# Substitutions in a minibinder against a Clostridiaceae nucleotidase

The surface this binder covers, on a nucleotidase from Clostridiaceae, combines a helical face with neighboring loops. Aromatic and aliphatic side chains lie among arginines, lysines and a glutamine. The 66-residue minibinder meets them mainly with its second and third helices.

Target sequence: MRLNICVDIDGTITDPYYWLKDINEYFKSDLKPEGLVKFDVCRVLNIPEEDYDVFYDLKGEQIHRECVPRPYASEVIKELSKQHNIYFVTARPEKYREVSQRWLDDNGFIGKLFMVGGHDKVGQAKELNCDYFIEDRYRNAVKLAQSGINVFLIDTNYNRYPLIENMKRVNDWMDIKREFDKVENIAS

Starting binder sequence: GKSPSQRVIEYGASKIAKVESVEELFAVLKELLGITRKYLDPEDREKVNDFVFEVFEEGNDSGFIW

Computed backbone of the complex, before any changes:
């Protein structure tokens, strides 16, 4: 059975902690992955949102160009793409479309890119008839799950919150592969 | 009157005031998130979700949850 699989980019197929070195250099902080217990860095570091916006304007393109894939992400997605439709759905601003597409291509990610910007991902997922959505951000995962979409929440230090109906925690891309192996076996 | 989201949030806050463990807190928060799917329109759902997310984040700030 052919599934429609939606995949977030930042923190889901990229190393969720890659940009901490840039944050620490700019803000003169010492935030380590273990200390990133919330998604919102401004709350963790107690800095104004305006200061974070300036940082992102200055460093965002470089970070998106140079971020590191999570282990096995491109390999697992490539295997899934042989049987399923893969859609990358990202909240990155539209101005980063070109650098995002190039990064996907350079790292061997097979799938179609959708930039939703500041819009809720639920609408895009429904338009794509999404069967499974892979996400690292708890708030997005909750909204998707509440809309009836099956969500794999990929474990990070900033999403250790309770699971709800339609949401399952996975530890890494090998876990995701095992989950889809189960789904494919049931469908056979 | 109060909006549907205000009623749900007040219900949640009253139950949270009575919890004695992380497990009880999580059960209340999961209940609130479940209510939003079946009984609330999208705008009211988002308000309840934001309340729940703030409870999670305040707990992490104080170490209450983790």
């Amino acid at each position: 059975m052919r599934l429609n699989i939606c995949v977030d980019i930042d923190g889901t197929i990229t190393d969720p902690y890659y940009w901490l070195k840039d944050i620490n250099e700019y803000f003169k902080s010492d935030l380590k992955p273990e200390g990133l217990v919330k998604f919102d860095v401004c709350r963790v570091l107690n800095i104004p949102e305006e200061d974070y916006d300036v940082f992102y304007d200055l460093k965002g393109e470089q970070i998106h160009r140079e971020c590191v894939p999570r282990p096995y992400a491109s390999e697992v997605i490539k295997e899934l793409s042989k049987q399923h439709n893969i859609y990358f759905v990202t909240a990155r601003p539209e101005k980063y479309r070109e650098v995002s597409q190039r990064w996907l291509d350079d790292n061997g990610f097979i799938g179609k890119l959708f930039m939703v910007g500041g819009h809720d991902k639920v609408g895009q997922a429904k338009e794509l008839n999404c069967d499974y959505f892979i996400e690292d951000r708890y708030r997005n995962a909750v909204k998707l799950a509440q809309s009836g979409i099956n969500v794999f929440l990929i474990d990070t230090n900033y999403n250790r919150y309770p699971l709800i109906e339609n949401m399952k925690r996975v530890n890494d891309w090998m876990d995701i592969k095992r989950e889809f192996d189960k789904v494919e076996n049931i469908a056979s | 009157g109060k909006s549907p989201s205000q009623r749900v949030i007040e219900y949640g806050a009253s139950k949270i005031a009575k919890v004695e463990s992380v497990e009880e807190l999580f059960a209340v928060l999961k209940e609130l998130l479940g209510i939003t799917r079946k009984y609330l329109d999208p705008e009211d759902r988002e308000k309840v979700n934001d309340f729940v997310f703030e409870v999670f984040e305040e707990g992490n700030d104080s170490g209450f949850i983790w």

All structures and changes in binding described here come from computation, not measurement. Each candidate is built on the best design so far, called the reference, and compared with it.

## Candidate 1: p.Glu54Asp

Binder Glu54, in helix 3, forms a salt bridge with target Arg43. Shortening it to aspartate likely leaves predicted complex formation about the same, and the reference stays. Asp54 pairs with target Arg139 instead, so one salt bridge may compensate for the other.

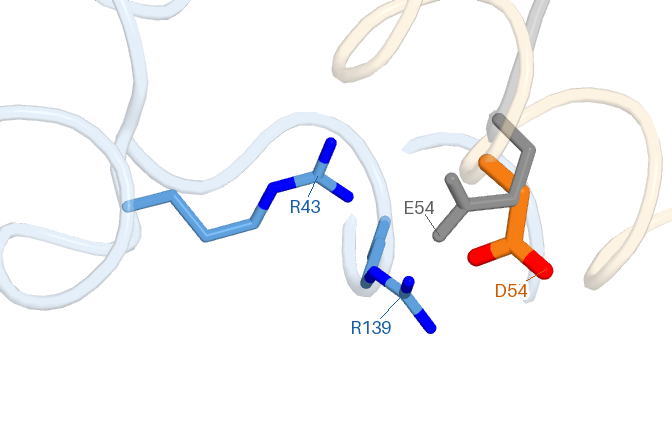
The p.Glu54Asp substitution, with the old side chain gray, the new one orange, and target Arg43 and Arg139 blue. Throughout, dashed lines are the polar contacts of just the one model drawn; a bond that most other predictions lack is treated as absent in the text.

## Candidate 2: p.Phe56Ile

Binder Phe56, in helix 3, rests against target Tyr138, Tyr161 and Pro162. Isoleucine is predicted to make the binder far more potent, and this candidate becomes the reference.

Ile56 keeps both tyrosines and trades target Pro162 for Phe39. Binder Phe53 and Glu57 also reach Phe39, and binder Trp66 meets target Val37, while binder Lys30 and Asp50 lose target Pro162 and Arg139, respectively. The smaller, branched side chain may let helix 3 settle closer to the Phe39 loop.

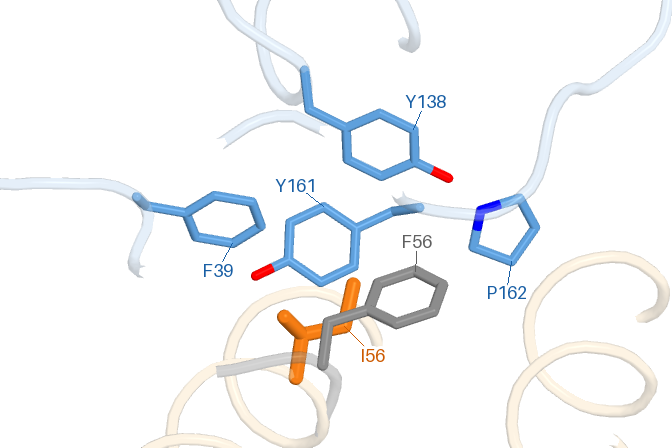
The p.Phe56Ile substitution with target Phe39, Tyr138, Tyr161 and Pro162.

## Candidate 3: p.Glu57Trp

Binder Glu57, in helix 3, touches target Phe39 and forms salt bridges with target Arg43 and Arg139, close to the like charge of target Asp40. With tryptophan here, expected affinity is far lower. Trp57 lies against target Lys38 and Arg43, and the binder shifts. A bulky, neutral ring probably cannot replace an acid between arginines.

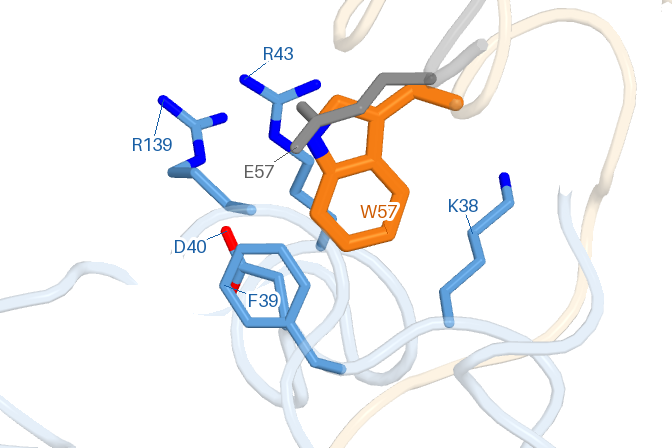
The p.Glu57Trp substitution with target Lys38, Phe39, Arg43 and Arg139.

## Candidate 4: p.Arg45Ile

Binder Arg45, in helix 3, leans on target Gln146. With isoleucine, modelled binding deteriorates versus the reference. Ile45 hardly reaches the glutamine, and helix 3 loses its packing against target Phe39. The branched side chain may be too short for this gap.

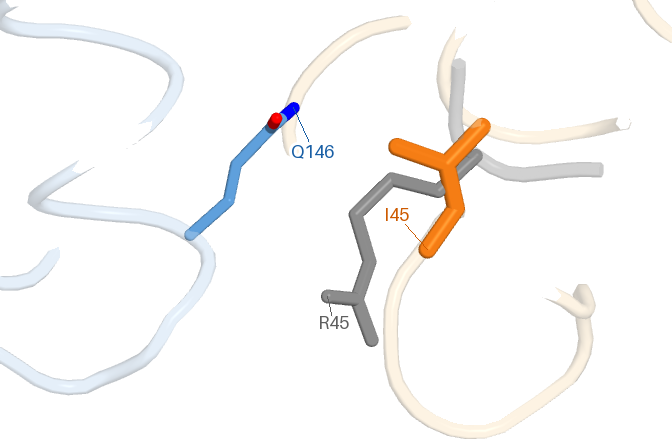
The p.Arg45Ile substitution beside target Gln146.

## Candidate 5: p.Phe53Trp and p.Asp61Tyr

In helix 3, binder Phe53 sits among target Phe39, Tyr138, Arg139 and Val142, while binder Asp61 pairs with target Lys38 and Arg43. Together, these substitutions are predicted to strongly disfavor complex formation.

Trp53 loses Phe39, and Tyr61 finds no steady partner, although binder Glu58 picks up Arg43. Crowding at 53 or lost charge at 61 could be responsible; this candidate cannot separate them.

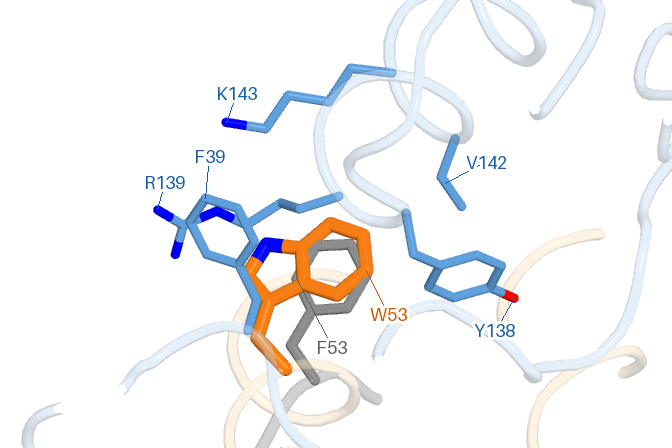
The p.Phe53Trp substitution with target Phe39, Tyr138, Arg139 and Val142.

## Candidate 6: p.Asn60Trp

Binder Asn60, in helix 3, touches target Lys38 and hydrogen-bonds to target Tyr161. Tryptophan renders the modelled binder far less potent. Trp60 contacts target Val37 and Lys38, but the hydrogen bond disappears, as does the helix's packing on target Phe39. This spot seems to suit a small polar group.

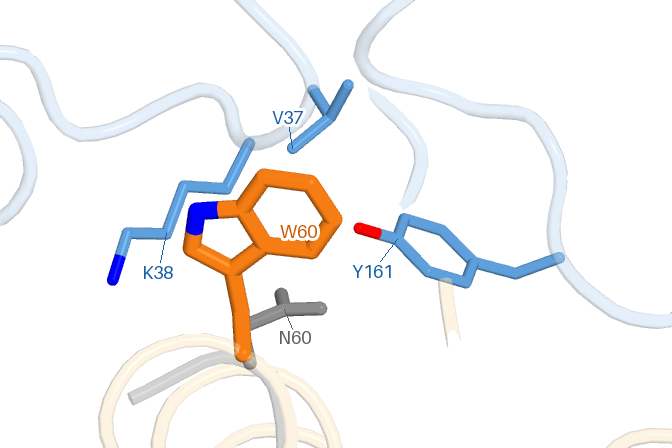
The p.Asn60Trp substitution with target Val37, Lys38 and Tyr161.

## Candidate 7: p.Glu57Asp

Binder Glu57, which spans target Arg43 and Arg139, is shortened by one carbon. Computed affinity is essentially unchanged, and the reference keeps glutamate.

Asp57 retains the Arg43 salt bridge but not the one to Arg139, suggesting that an acid near Arg43 is what matters. Packing against target Phe39 also disappears, so that loss alone need not be costly.

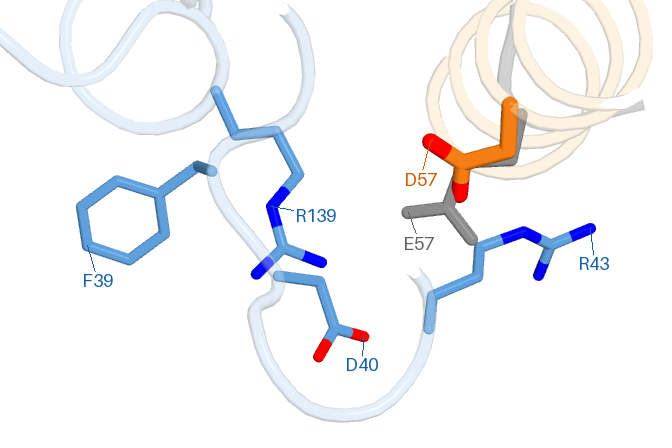
The p.Glu57Asp substitution with target Phe39, Asp40, Arg43 and Arg139.

## Candidate 8: p.Phe53Gln

Glutamine replaces the binder ring nestled among target Phe39, Tyr138, Arg139 and Val142. Predicted binding deteriorates sharply. No reliable bound arrangement emerges, so the new contacts are unknown, but a polar amide is plausibly a poor match for this largely nonpolar niche.

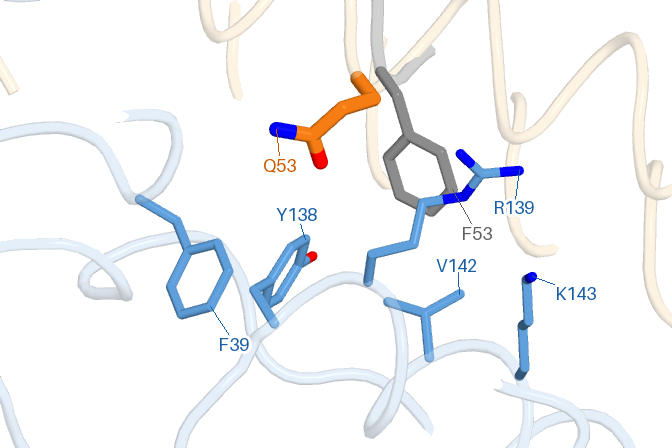
The p.Phe53Gln substitution with target Phe39, Tyr138, Arg139 and Val142.

## Candidate 9: p.Asp61Ala

Binder Asp61 offers its negative charge to target Lys38 and Arg43. Alanine is expected to strongly disfavor complex formation. Ala61 only grazes Lys38, and helix 3 lets go of target Phe39. The lost salt bridges probably help secure this end of the helix.

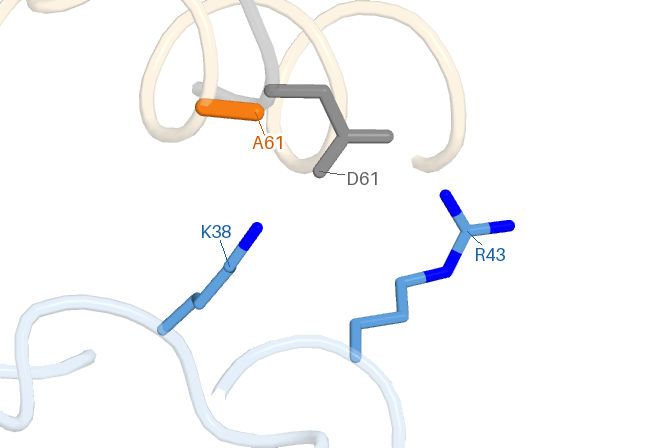
The p.Asp61Ala substitution with target Lys38 and Arg43.

## Candidate 10: p.Thr36Ala and p.Trp66Asn

Binder Thr36, in helix 2, hydrogen-bonds to target Gln146. Binder Trp66, in the terminal loop, touches target Val37, Arg160 and Tyr161, hydrogen-bonding to the last. The pair is predicted to make the binder more potent, and both substitutions join p.Phe56Ile in the reference.

Ala36 scarcely meets Gln146, and Asn66 keeps only Val37. These reduced contacts do not explain the gain, and neither substitution can be credited alone.

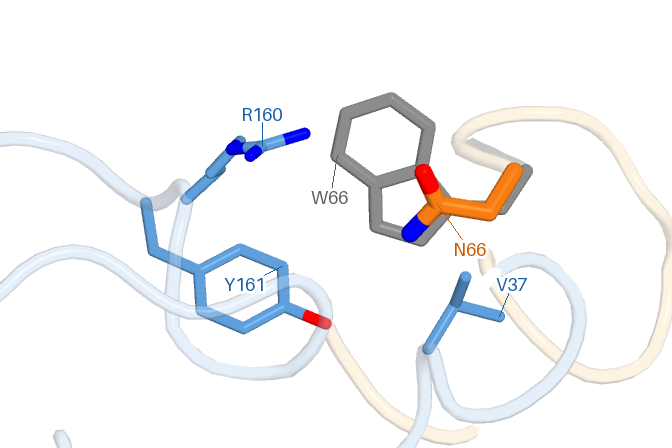
The p.Trp66Asn substitution with target Val37, Arg160 and Tyr161.

## Candidate 11: p.Leu33Tyr

Binder Leu33, in helix 2, packs against target Val142 and Ile164 and has a backbone hydrogen bond with target Gln146. Once tyrosine is in place, predicted affinity is far lower.

Tyr33 keeps the packing and hydrogen-bonds to target Tyr138, but the Gln146 bond goes, along with binder Glu54's salt bridge to target Arg43. The larger ring may disturb how the helices sit.

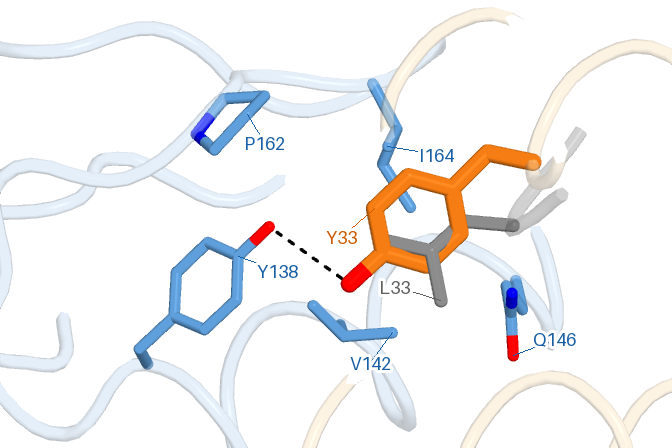
The p.Leu33Tyr substitution with target Tyr138, Val142, Gln146 and Ile164.

## Candidate 12: p.Glu57Tyr

In the current reference, binder Glu57 hydrogen-bonds to the backbone of target Phe39 as well as pairing with target Arg43 and Arg139. With tyrosine, computed binding falls steeply. Tyr57 merely rests on Arg43. Binder Asp50 picks up Arg139, but apparently cannot make up for the missing acid.

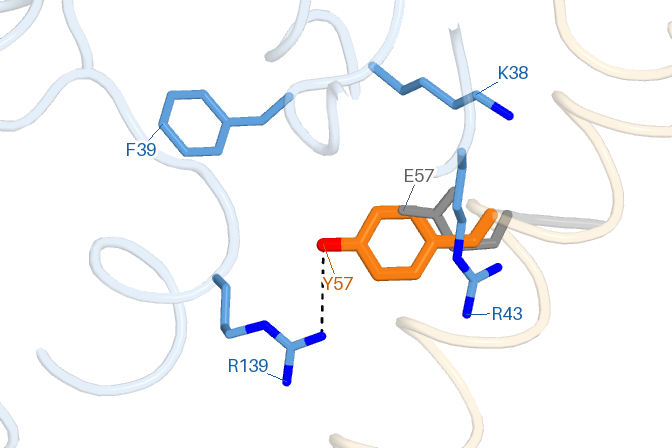
The p.Glu57Tyr substitution with target Lys38, Phe39, Arg43 and Arg139.

## Candidate 13: p.Arg45His and p.Glu57Tyr

Binder Arg45 contacts target Gln146, and binder Glu57 engages target Phe39, Arg43 and Arg139. Replacing both is predicted to strongly disfavor the complex. His45 only brushes Gln146, and Tyr57 again forms no salt bridges. The tyrosine is damaging by itself, so histidine's share is unclear.

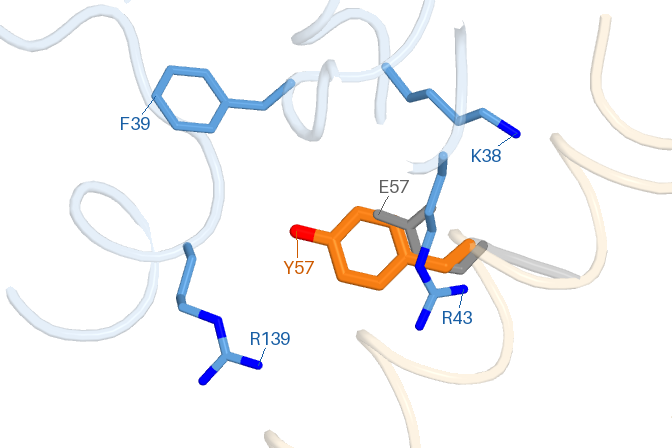
The p.Glu57Tyr substitution of this pair with target Phe39, Arg43 and Arg139.

## Candidate 14: p.Arg45Lys

Lysine takes the place of binder Arg45 alongside target Gln146. The modelled binder is about equally potent, and arginine stays. Lys45 preserves the contact, which suggests that a long, flexible, positive side chain supplies what isoleucine cannot.

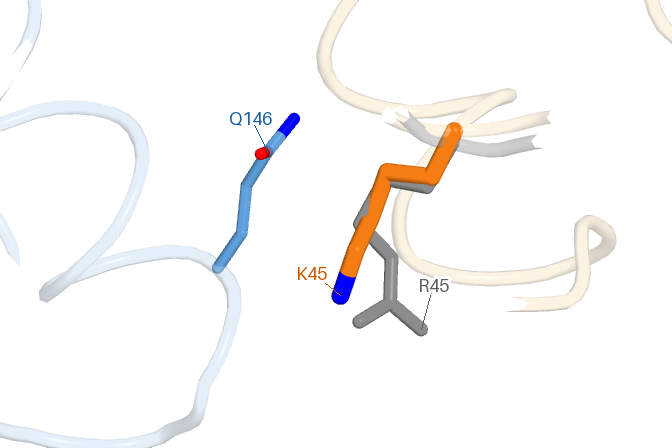
The p.Arg45Lys substitution beside target Gln146.

## Candidate 15: p.Leu33Thr

Binder Leu33 covers target Val142 and Ile164. With threonine in the sequence, expected affinity is much lower. Thr33 keeps the backbone hydrogen bond with target Gln146 but loses the nonpolar packing. Taken with tyrosine, this points to a need for both the right size and a hydrophobic surface.

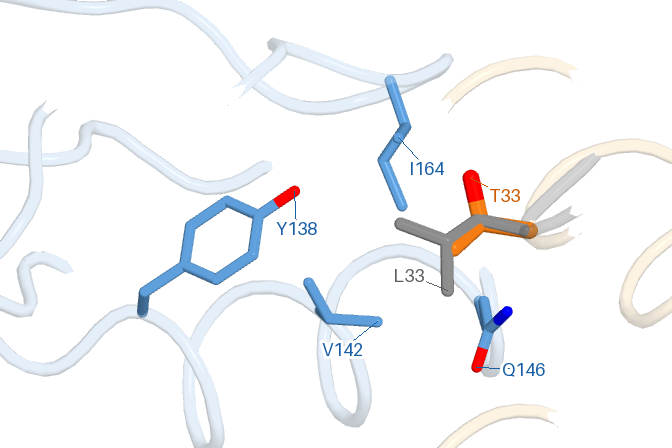
The p.Leu33Thr substitution with target Val142, Gln146 and Ile164.

## Candidate 16: p.Glu57Phe and p.Glu58Gln

Binder Glu57 bridges target Arg43 and Arg139, while its helix 3 neighbor Glu58 makes only glancing contact with Arg43. With both acids replaced, predicted binding deteriorates greatly.

The binder shifts, placing Phe57 against target Tyr138, Arg139 and Tyr161 and giving Gln58 a backbone hydrogen bond with Arg43. Lost charge at 57 is a plausible cause, though neither substitution is tested alone.

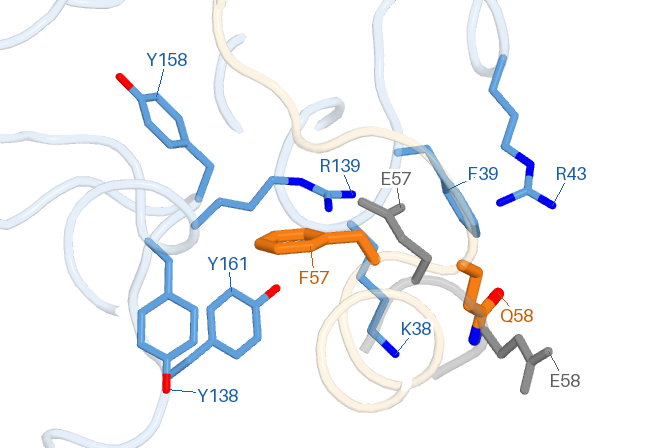
The p.Glu57Phe and p.Glu58Gln substitutions with target Arg43, Tyr138, Arg139 and Tyr161.

## Candidate 17: p.Asn49His

Binder Asn49, in helix 3, hydrogen-bonds to target Gln146. Histidine is computed to strongly disfavor complex formation.

His49 keeps that bond and adds packing on target Val142 and Gln146. However, binder Phe53 loses target Phe39 and Tyr138, and binder Arg37 loses its salt bridge to target Glu165. The ring may gain local contact at the expense of the wider fit.

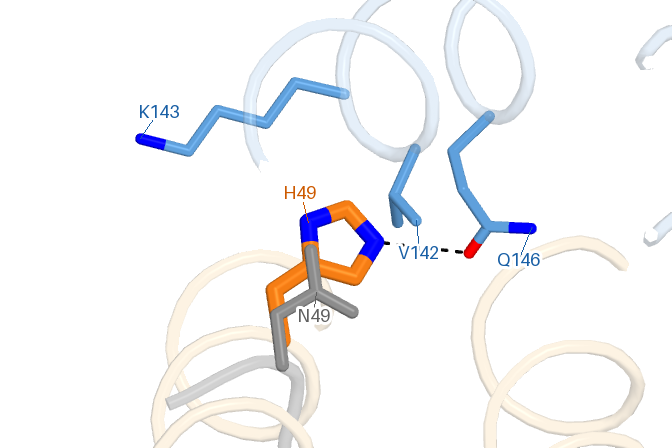
The p.Asn49His substitution with target Val142, Lys143 and Gln146.

## Candidate 18: p.Lys30Tyr and p.Phe53Met

Binder Lys30, in helix 2, skims target Pro162, Leu163 and Ile164, while binder Phe53 fills the niche by target Tyr138 and Val142. Together, the substitutions are expected to leave the binder far less potent. It cannot be placed with confidence, so contacts offer no explanation. Losing the ring at 53 would fit the glutamine result, but Tyr30 may also contribute.

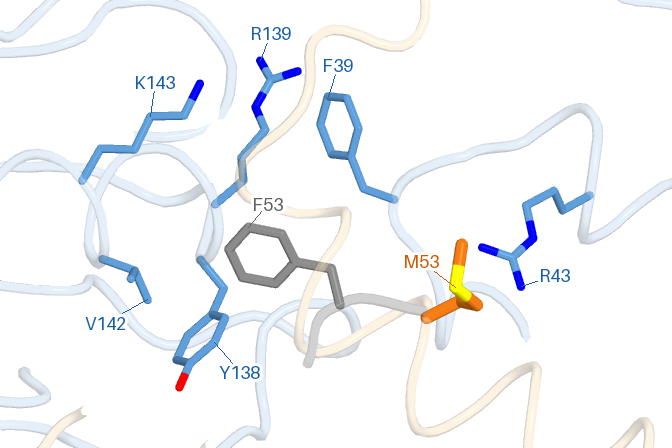
The p.Phe53Met substitution with target Phe39, Tyr138, Arg139 and Val142.

## The final design: p.Thr36Ala, p.Phe56Ile and p.Trp66Asn

Candidate 10 is the best of the series, with a confidently modelled interface and far better predicted binding than the start.

Final binder sequence: GKSPSQRVIEYGASKIAKVESVEELFAVLKELLGIARKYLDPEDREKVNDFVFEVIEEGNDSGFIN

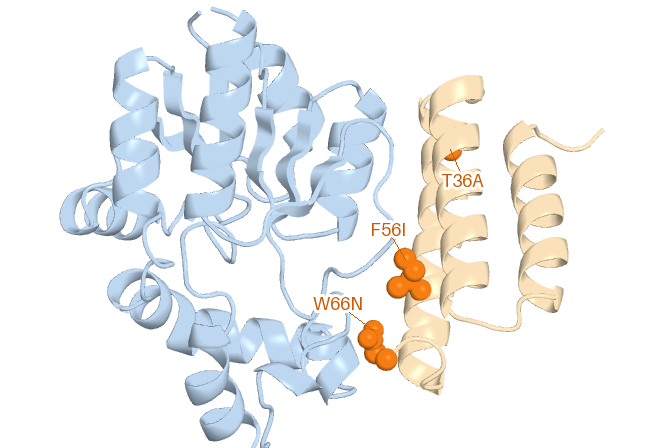
The final complex, with the target pale blue, the binder pale orange, and side chains that differ from the start as orange spheres.

## What this target wants from a binder

The predictions favor a closely fitted hydrophobic center: leucine at binder position 33 against target Val142 and Ile164, phenylalanine at 53 beside target Tyr138 and Val142, and isoleucine rather than phenylalanine at 56.

They also favor acids at binder positions 57 and 61, facing the positive patch around target Lys38 and Arg43. Either glutamate or aspartate serves at 54 or 57. Asparagines at 49 and 60 supply compact hydrogen bonds to target Gln146 and Tyr161, and binder position 45 suits arginine or lysine. Binder Ala36 and Asn66 are favored as a pair.

The changes to avoid, by these predictions, are removing the charge at 57 or 61, shortening the side chain at 33 or 45 to a beta-branched one, making 53 polar, and putting rings at 33, 49 or 60, even where they add local contacts.